User: The target is a VRR-NUC domain-containing protein: MTLEQKIQNDIMVAMARHGCTVFRSNAGTVQTKFGTVIKLAPKGWPDITGFRHSDGKIILIEVKNETGKLRKDQIKFQKFIENKPVLYGVCRSVEDAIGLIESN
The starting minibinder is: DDEIEELLEQASGSKEARKIVKRHVRKMVKKMRKQAKKNKDKDYKVLEKVVAIYFAAKLLKAFFGGGDDDDDIVFVEEQ

The predicted pose of the binder on its target:
């Protein structure tokens, strides 16, 4: 288990304990029995997706270790959502993620 | 909208389990949609729809799919 993966797991547990439902934003495709194809987590999408129970605000958390940098696609996504009413953050610790959902 | 209902219709398992999951998905989507409505941002409505579809797909996989990815959703019993 990498350090970044451990931080991600710890953040998910902490978010669940702080009134949120969160899940890992694994890339993938969902196909219905009627043939509709839905692409999940396109390029640049943050590592953790969820919502806060109290108000339904969307949570999007990009997890980085101490030296991690946003890729070009992640910067493009960040710019897309910077003026949206979502709880978006680049988090390097559980404390970062808790601060995100408590300060906004 | 139709995408979420398509996913819910393909869920396997007992009729009672499907009803519970459908109700849960609809309840949570309603909360997110209520927030989106307050802001009148058209791009936010698209974002909300994508997240809702994502949530529905993950929840259905966790309850009916049965795989290694089931640890992607964390549920904590509320007090």
């Amino acid at each position: 288990m990498t350090l970044e993966q451990k931080i991600q797991n710890d953040i998910m547990v902490a978010m669940a304990r702080h009134g949120c439902t969160v899940f890992r934003s694994n890339a993938g495709t969902v196909q219905t029995k009627f043939g509709t194809v839905i692409k999940l987590a396109p390029k640049g999408w943050p590592d953790i997706t969820g919502f806060r129970h109290s108000d339904g605000k969307i949570i999007l958390i990009e997890v980085k270790n101490e030296t991690g940098k946003l890729r070009k696609d992640q910067i493009k996504f960040q710019k897309f959502i910077e003026n949206k009413p979502v709880l978006y953050g680049v988090c390097r610790s559980v404390e970062d993620a808790i601060g995100l959902i408590e300060s906004n | 909208d139709d995408e979420i209902e398509e996913l819910l219709e393909q869920a396997s398992g007992s009729k009672e389990a499907r009803k519970i999951v459908k109700r849960h998905v609809r309840k949570m989507v309603k909360k997110m949609r209520k927030q989106a409505k307050k802001n009148k941002d058209k791009d936010y409505k698209v974002l909300e729809k994508v997240v809702a579809i994502y949530f529905a797909a993950k929840l259905l996989k966790a309850f009916f799919g049965g795989g290694d990815d089931d640890d992607d959703i964390v549920f904590v019993e509320e007090q």
Where do they meet?

Advisor: Binder helix 3 lies across a largely hydrophobic patch that includes target F23, W45, F51 and I58. Helix 2 sits alongside, and helix 1 reaches target V30 to I38. All structures and binding effects here come from computed predictions, with nothing measured.

User: Is the D43I, V51N variant predicted to strengthen or weaken binding?

Advisor: It is predicted to weaken it greatly, with no reliable pose. Binder D43 forms a salt bridge with target K84, and V51 rests against target W45, T49 and I58. Losing the charge pair or placing a polar amide among hydrophobic groups could each be costly.

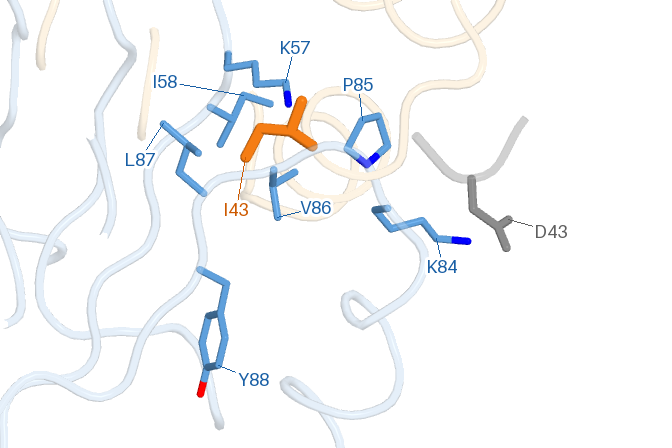
D43I overlaid on the earlier pose near target K84 and P85, with the old side chain gray, the new one orange and target residues blue. Dashes in these pictures mark polar contacts in a single prediction; the discussion ignores those that don't recur across predictions.

User: If the parent sequence acquires E3P, V51I and V74S, which way does binding move?

Advisor: Sharply downward, the prediction says, and the placement becomes uncertain. Binder E3 touches target I38, while V74 only grazes target M12 and V22. Proline may disturb helix 1, or isoleucine may crowd the space beside target W45.

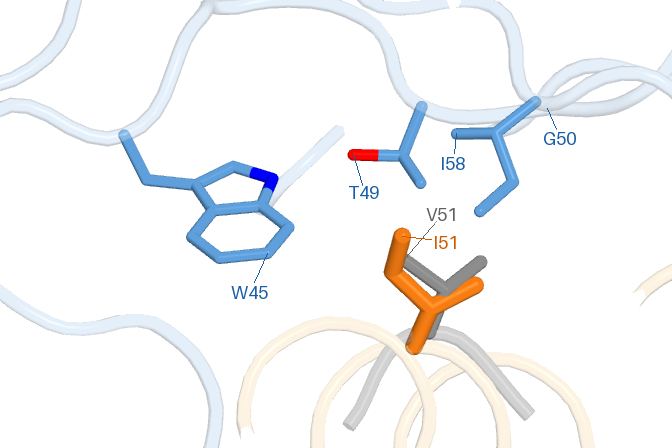
V51I with target W45, T49 and I58.

User: Would dropping G13D, Y54H mean missing a better binder?

Advisor: No, predicted binding is about the same, so the parent sequence stays. Binder Y54 lies against target F23, S25, L40 and A41 and hydrogen-bonds to the nearby backbone. Histidine, also a polar ring, keeps that packing and bonds to the backbone of target N26 and L40. Binder D13 finds no lasting partner.

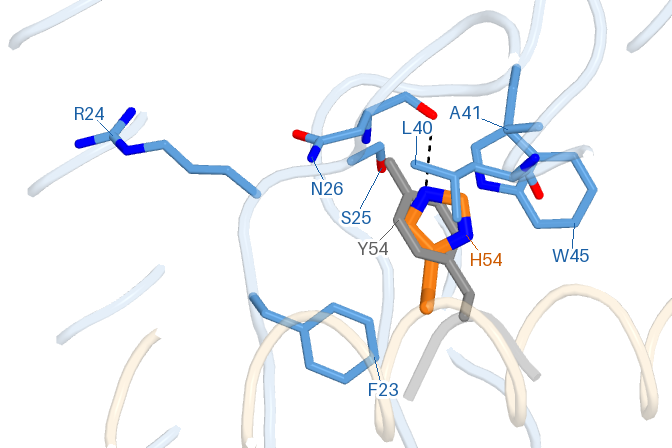
Y54H with target F23, S25, N26, L40 and A41.

User: Following M32L and D43W, how does the binder compare with the parent sequence?

Advisor: It is predicted to bind far worse, without a dependable pose. Binder M32 contacts target F51 and G56, where branched leucine may fit differently. Tryptophan at binder 43 adds bulk and removes the salt bridge to target K84, a loss shared with the D43I variant.

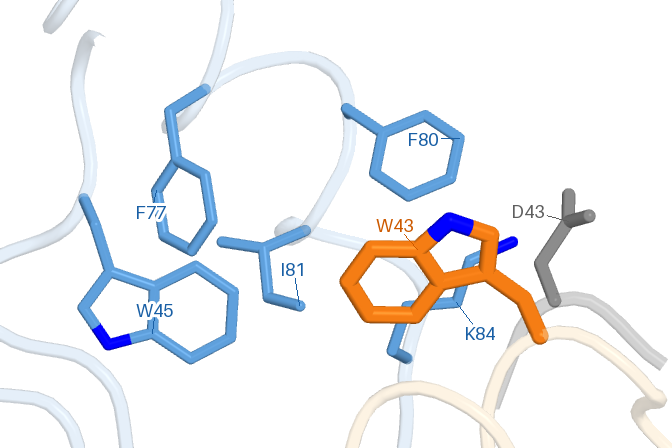
D43W with target W45, F80 and K84.

User: How do E3A and L47W look for binding?

Advisor: Very poor in the prediction, with no trustworthy placement. Alanine shortens the binder side chain touching target I38. Binder L47 already sits against target W45, so a large indole may not fit, though neither mutation is tested alone.

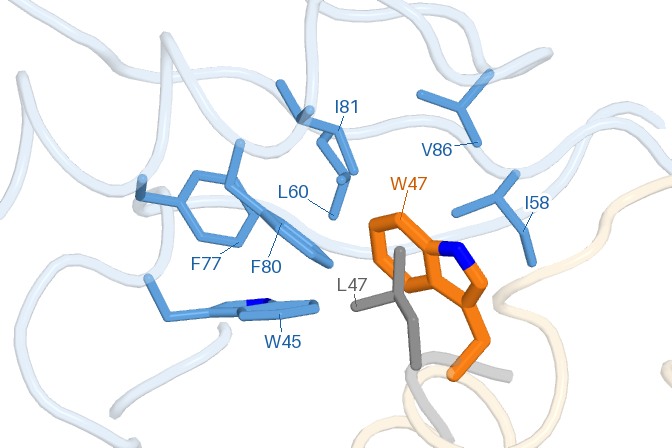
L47W with target W45, F77, F80 and I81.

User: Does the E3F, K58V variant strengthen or weaken binding?

Advisor: It is predicted to weaken it severely, leaving the pose unresolved. Binder K58 lies along target F23 and hydrogen-bonds to the backbone of target R24, which valine's side chain cannot do. Binder E3, next to target I38, also changes, so the cause is ambiguous.

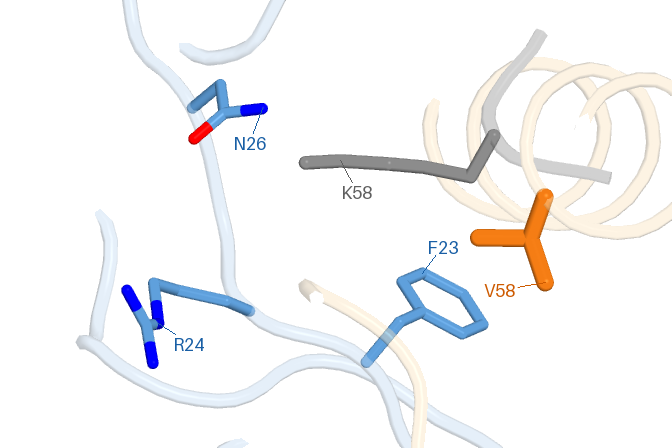
K58V with target F23, R24 and N26.

User: Where would E9R and F55V move binding?

Advisor: Probably nowhere; the prediction stays about flat. Binder F55 spans target T21, F23 and F51, whereas valine reaches only F51. Binder 9 loses its faint contact with target K33 and F34. The pose shifts, bringing binder E48 against target I58 and binder Y54 against target T49, which may compensate.

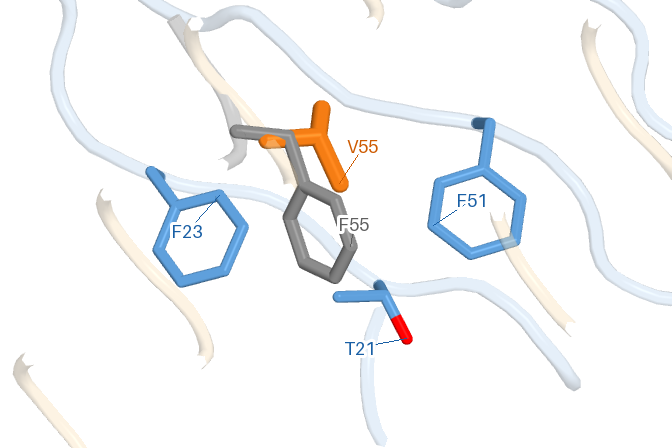
F55V with target T21, F23 and F51.

User: Would skipping E6A, Y54I cost me a better binder?

Advisor: No, predicted binding is comparable. Binder 6 loses its hydrogen bonds to target T32 and T36. Isoleucine at binder 54 keeps target F23 and A41 but gives up the bonds to the backbone. Binder L47 gains target F80 and K84, perhaps offsetting those losses.

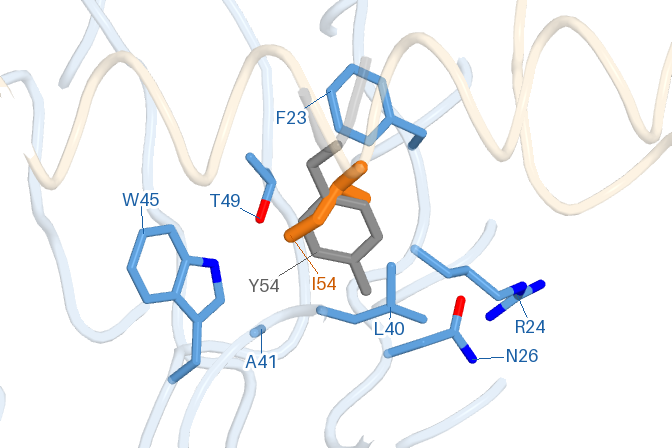
Y54I with target F23, L40 and A41.

User: With N39D and A57V, how does the binder compare?

Advisor: It is predicted to bind better, and becomes the parent sequence. The mutated residues' contacts don't explain why: binder 39 leaves target P85, and binder 57 loses its slight touch on target V30. The gain may come from a shifted pose, in which binder L7, M28 and M32 meet target I38, G56 and I58, respectively.

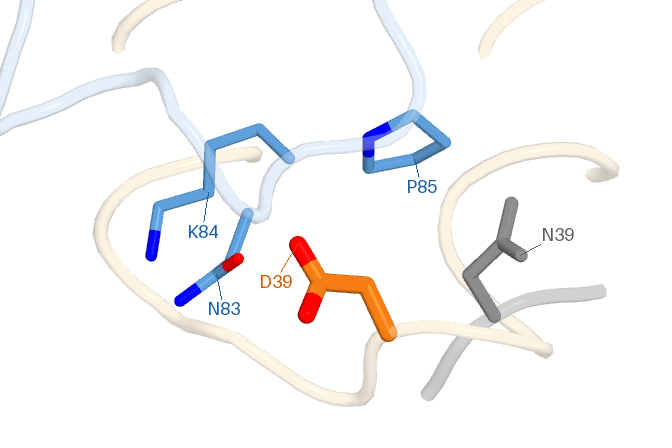
N39D with target N83, K84 and P85.

User: How do Y44M, V50T and V76P look?

Advisor: Poor; predicted binding deteriorates. At binder 44, methionine keeps target P85 and V86 but trades I58 for K84. Binder T50 keeps target W45 and loses A41. As the pose shifts, binder 76 exchanges a backbone hydrogen bond with target T29 for packing against target G19, C20, T21 and H53. Losing the tyrosine ring is one plausible cost.

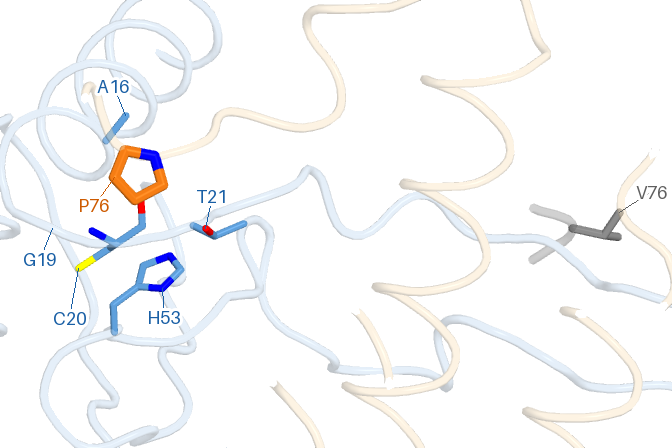
V76P with target G19, C20, T21 and H53, the old binder overlaid on the new pose.

User: Do V51A and Y54H strengthen or weaken binding?

Advisor: They are predicted to weaken it greatly, and no convincing pose emerges. Binder V51 touches target I58, while Y54 covers target F23, S25, L40 and T49. Histidine is tolerated in the earlier variant, so shrinking both neighbors together, or the changed parent sequence, may be responsible.

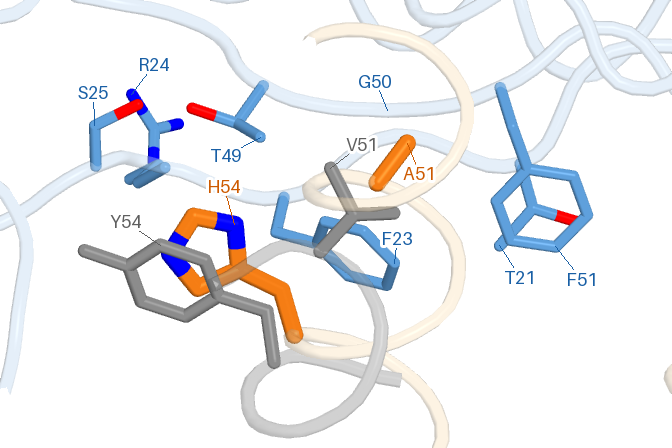
Y54H and V51A overlaid on the earlier pose near target F23, S25 and T49.

User: If the parent sequence gains G13D, V50T and V74R, where does binding go?

Advisor: Upward, by the prediction, and all three carry forward. In a shifted pose, binder D13 forms a salt bridge with target K33, and T50 keeps target W45. Binder 74 goes from brushing target V30 and Q31 to lying against target M12, its backbone bonded to target V22. G13D is part of an earlier neutral variant, so its charge pair seems to depend on context.

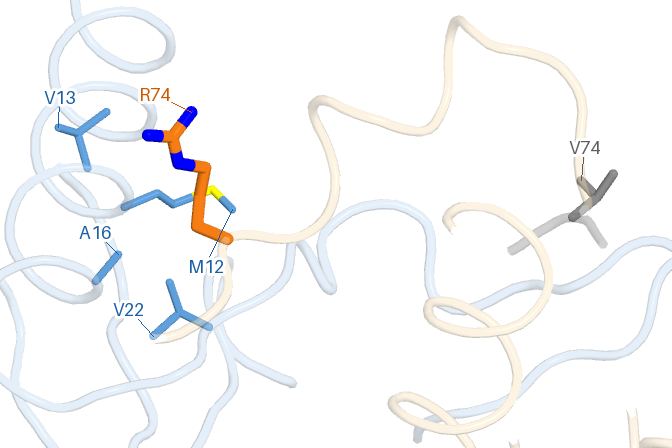
V74R with target M12, V13, A16 and V22, the old binder overlaid on the new pose.

User: Would leaving out A11S, M28E, V76K mean missing an improvement?

Advisor: No, predicted binding falls steeply and the placement is unreliable. Binder A11 has no stable contact, but M28 rests on target F51, and V76 nestles against target G19, C20 and H53. Charges at these two packing positions may be hard to accommodate.

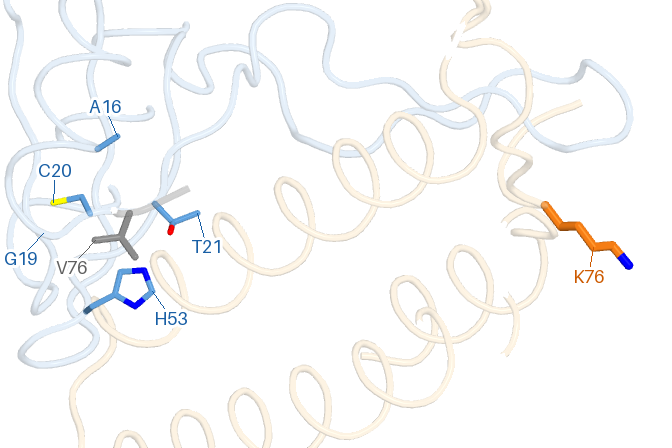
V76K overlaid on the earlier pose near target G19, C20 and H53.

User: After A11L and V51A, how does the binder compare?

Advisor: It is predicted to bind better, and is the new parent sequence. Leucine gives binder 11 hydrophobic contact with target V30 and T32, which alanine lacks. Binder 51 retreats from target W45, T49 and I58, while binder Y54 gains a hydrogen bond to the backbone of target A27. Alanine at 51 is therefore acceptable here, though leucine may supply the gain.

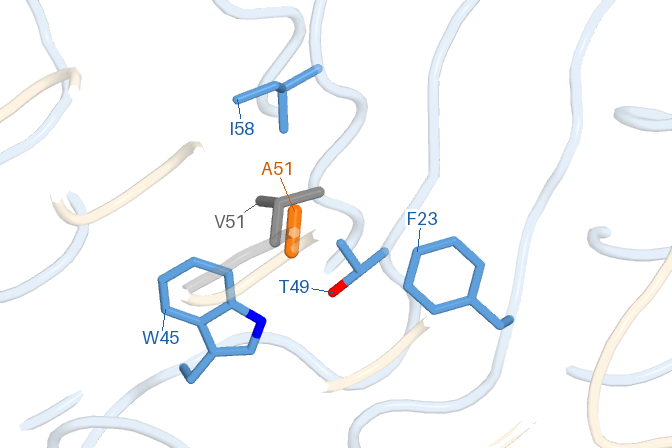
V51A with target F23, W45, T49 and I58.

User: How do E48F and E77D look?

Advisor: Unfavorable; predicted binding declines. Binder 48 only skims target I58 with either side chain. At binder 77, aspartate keeps the backbone bond to target A16 but loses the salt bridge to target R17, suggesting that glutamate's extra reach matters.

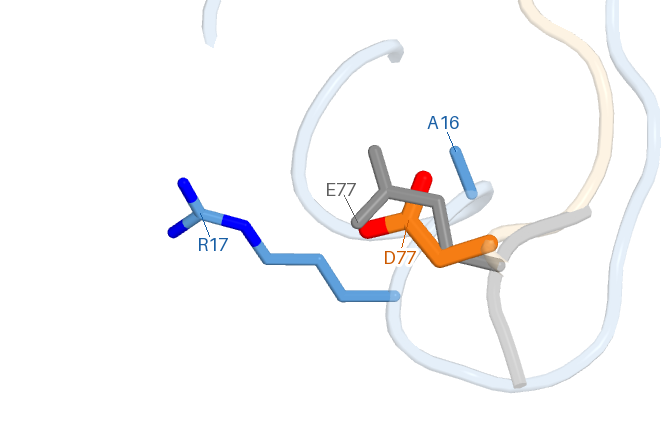
E77D with target A16 and R17.

User: Does the D13S, E77Q variant strengthen or weaken binding?

Advisor: It is predicted to weaken it greatly. The neutral side chains forfeit both salt bridges, binder 13 to target K33 and binder 77 to target R17. The binder's tail leaves target A16 and R24 and moves toward target T29 and Q31, so these charges may help hold it in place.

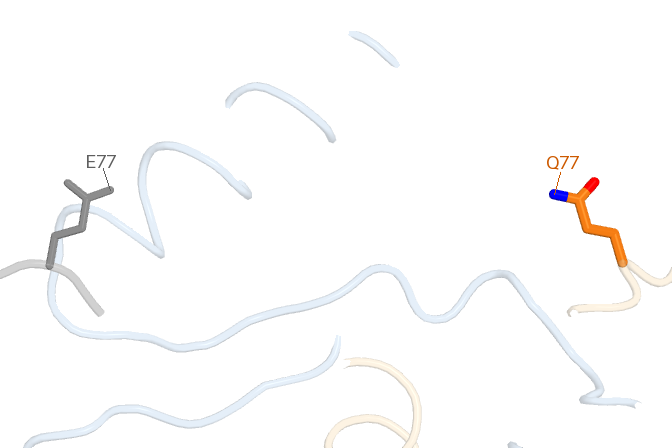
E77Q, with the old binder overlaid on the new pose and no target residue close enough to draw.

User: Which way would Y54E, K58M and E77K move binding?

Advisor: Far downward in the prediction, with no credible pose. Glutamate replaces the binder ring that covers target F23, L40, A41 and W45. Methionine replaces the binder lysine beside target F23, and binder K77 could repel target R17. Their separate costs are unknown.

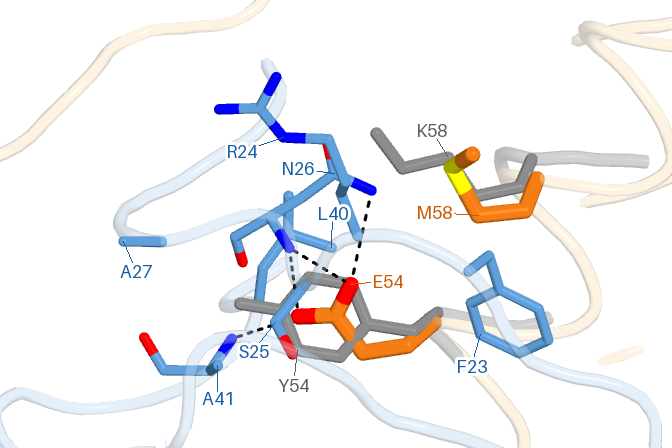
Y54E and K58M with target F23, S25, L40 and A41.

User: Would dropping M32T, V76P mean missing a better binder?

Advisor: Yes, predicted binding improves, and both join the parent sequence. Binder T32 keeps methionine's contact with target I58. Binder P76 gives up backbone hydrogen bonds but packs against target G19, C20, T21 and H53, and binder F55 and F75 gain target T21. Proline may steady the tail here, so the earlier decline with V76P could reflect its companion mutations or a different parent sequence.

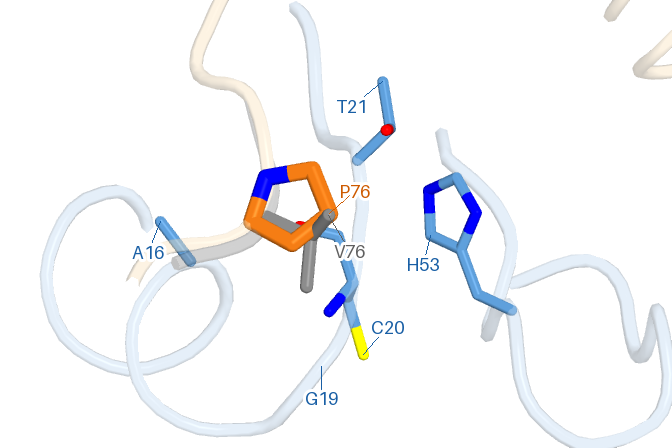
V76P with target G19, C20, T21 and H53.

User: Following Q10L, E48R and F55P, how does the binder compare?

Advisor: It is predicted to bind far worse, with no settled pose. Binder Q10 contacts target T32 and K33, E48 touches target I58, and F55 covers target T21, F23 and F51. Since valine is tolerated at binder 55 earlier, proline's disruption of helix 3 is a likelier culprit than losing the ring, though the other mutations may contribute.

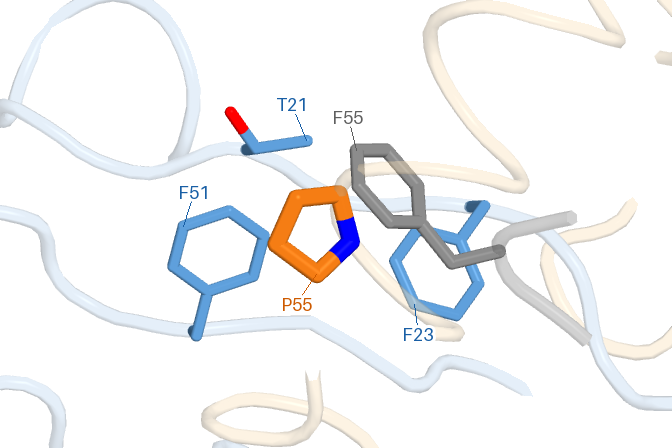
F55P overlaid on the earlier pose near target T21, F23 and F51.

User: Which design is best overall?

Advisor: The one carrying A11L, G13D, M32T, N39D, V50T, V51A, A57V, V74R and V76P, which has a confidently modelled interface and is predicted to bind far better than the start: DDEIEELLEQLSDSKEARKIVKRHVRKMVKKTRKQAKKDKDKDYKVLEKTAAIYFAVKLLKAFFGGGDDDDDIRFPEEQ

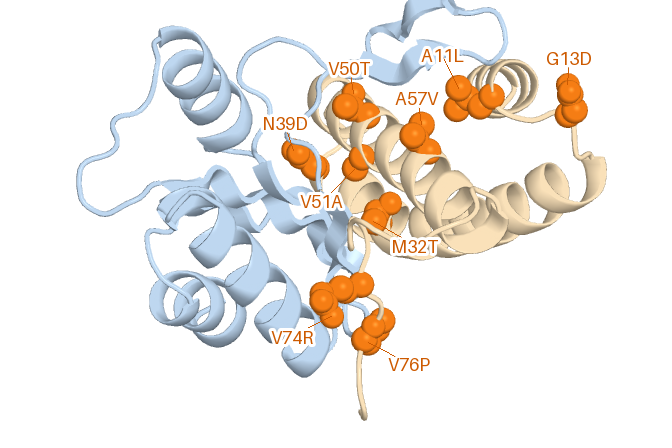
The final complex, with the target pale blue, the binder pale orange and side chains that differ from the start as orange spheres.

User: What does this target want from a binder?

Advisor: The predictions favor a hydrophobic helix 3 face: binder Y44 against target I58, P85 and V86, binder L47 against target W45, and binder Y54 and F55 around target F23. Positions 54 and 55 accept some smaller side chains, and 51 suits valine or, in the right context, alanine. Binder L11 and M28 add packing against target V30 and F51, respectively.

Around that core, the predictions favor acids at binder 13, 43 and 77, facing target K33, K84 and R17. They also favor a tail lying along target G19 to R24, with binder R74 bonded through its backbone and P76 packed closely.

They argue against removing those acids, shortening binder E77, adding charge at binder 28, 54 or 76, enlarging binder 47 or 51, and putting proline in a helix. Because every variant combines mutations, each of these preferences is an inference.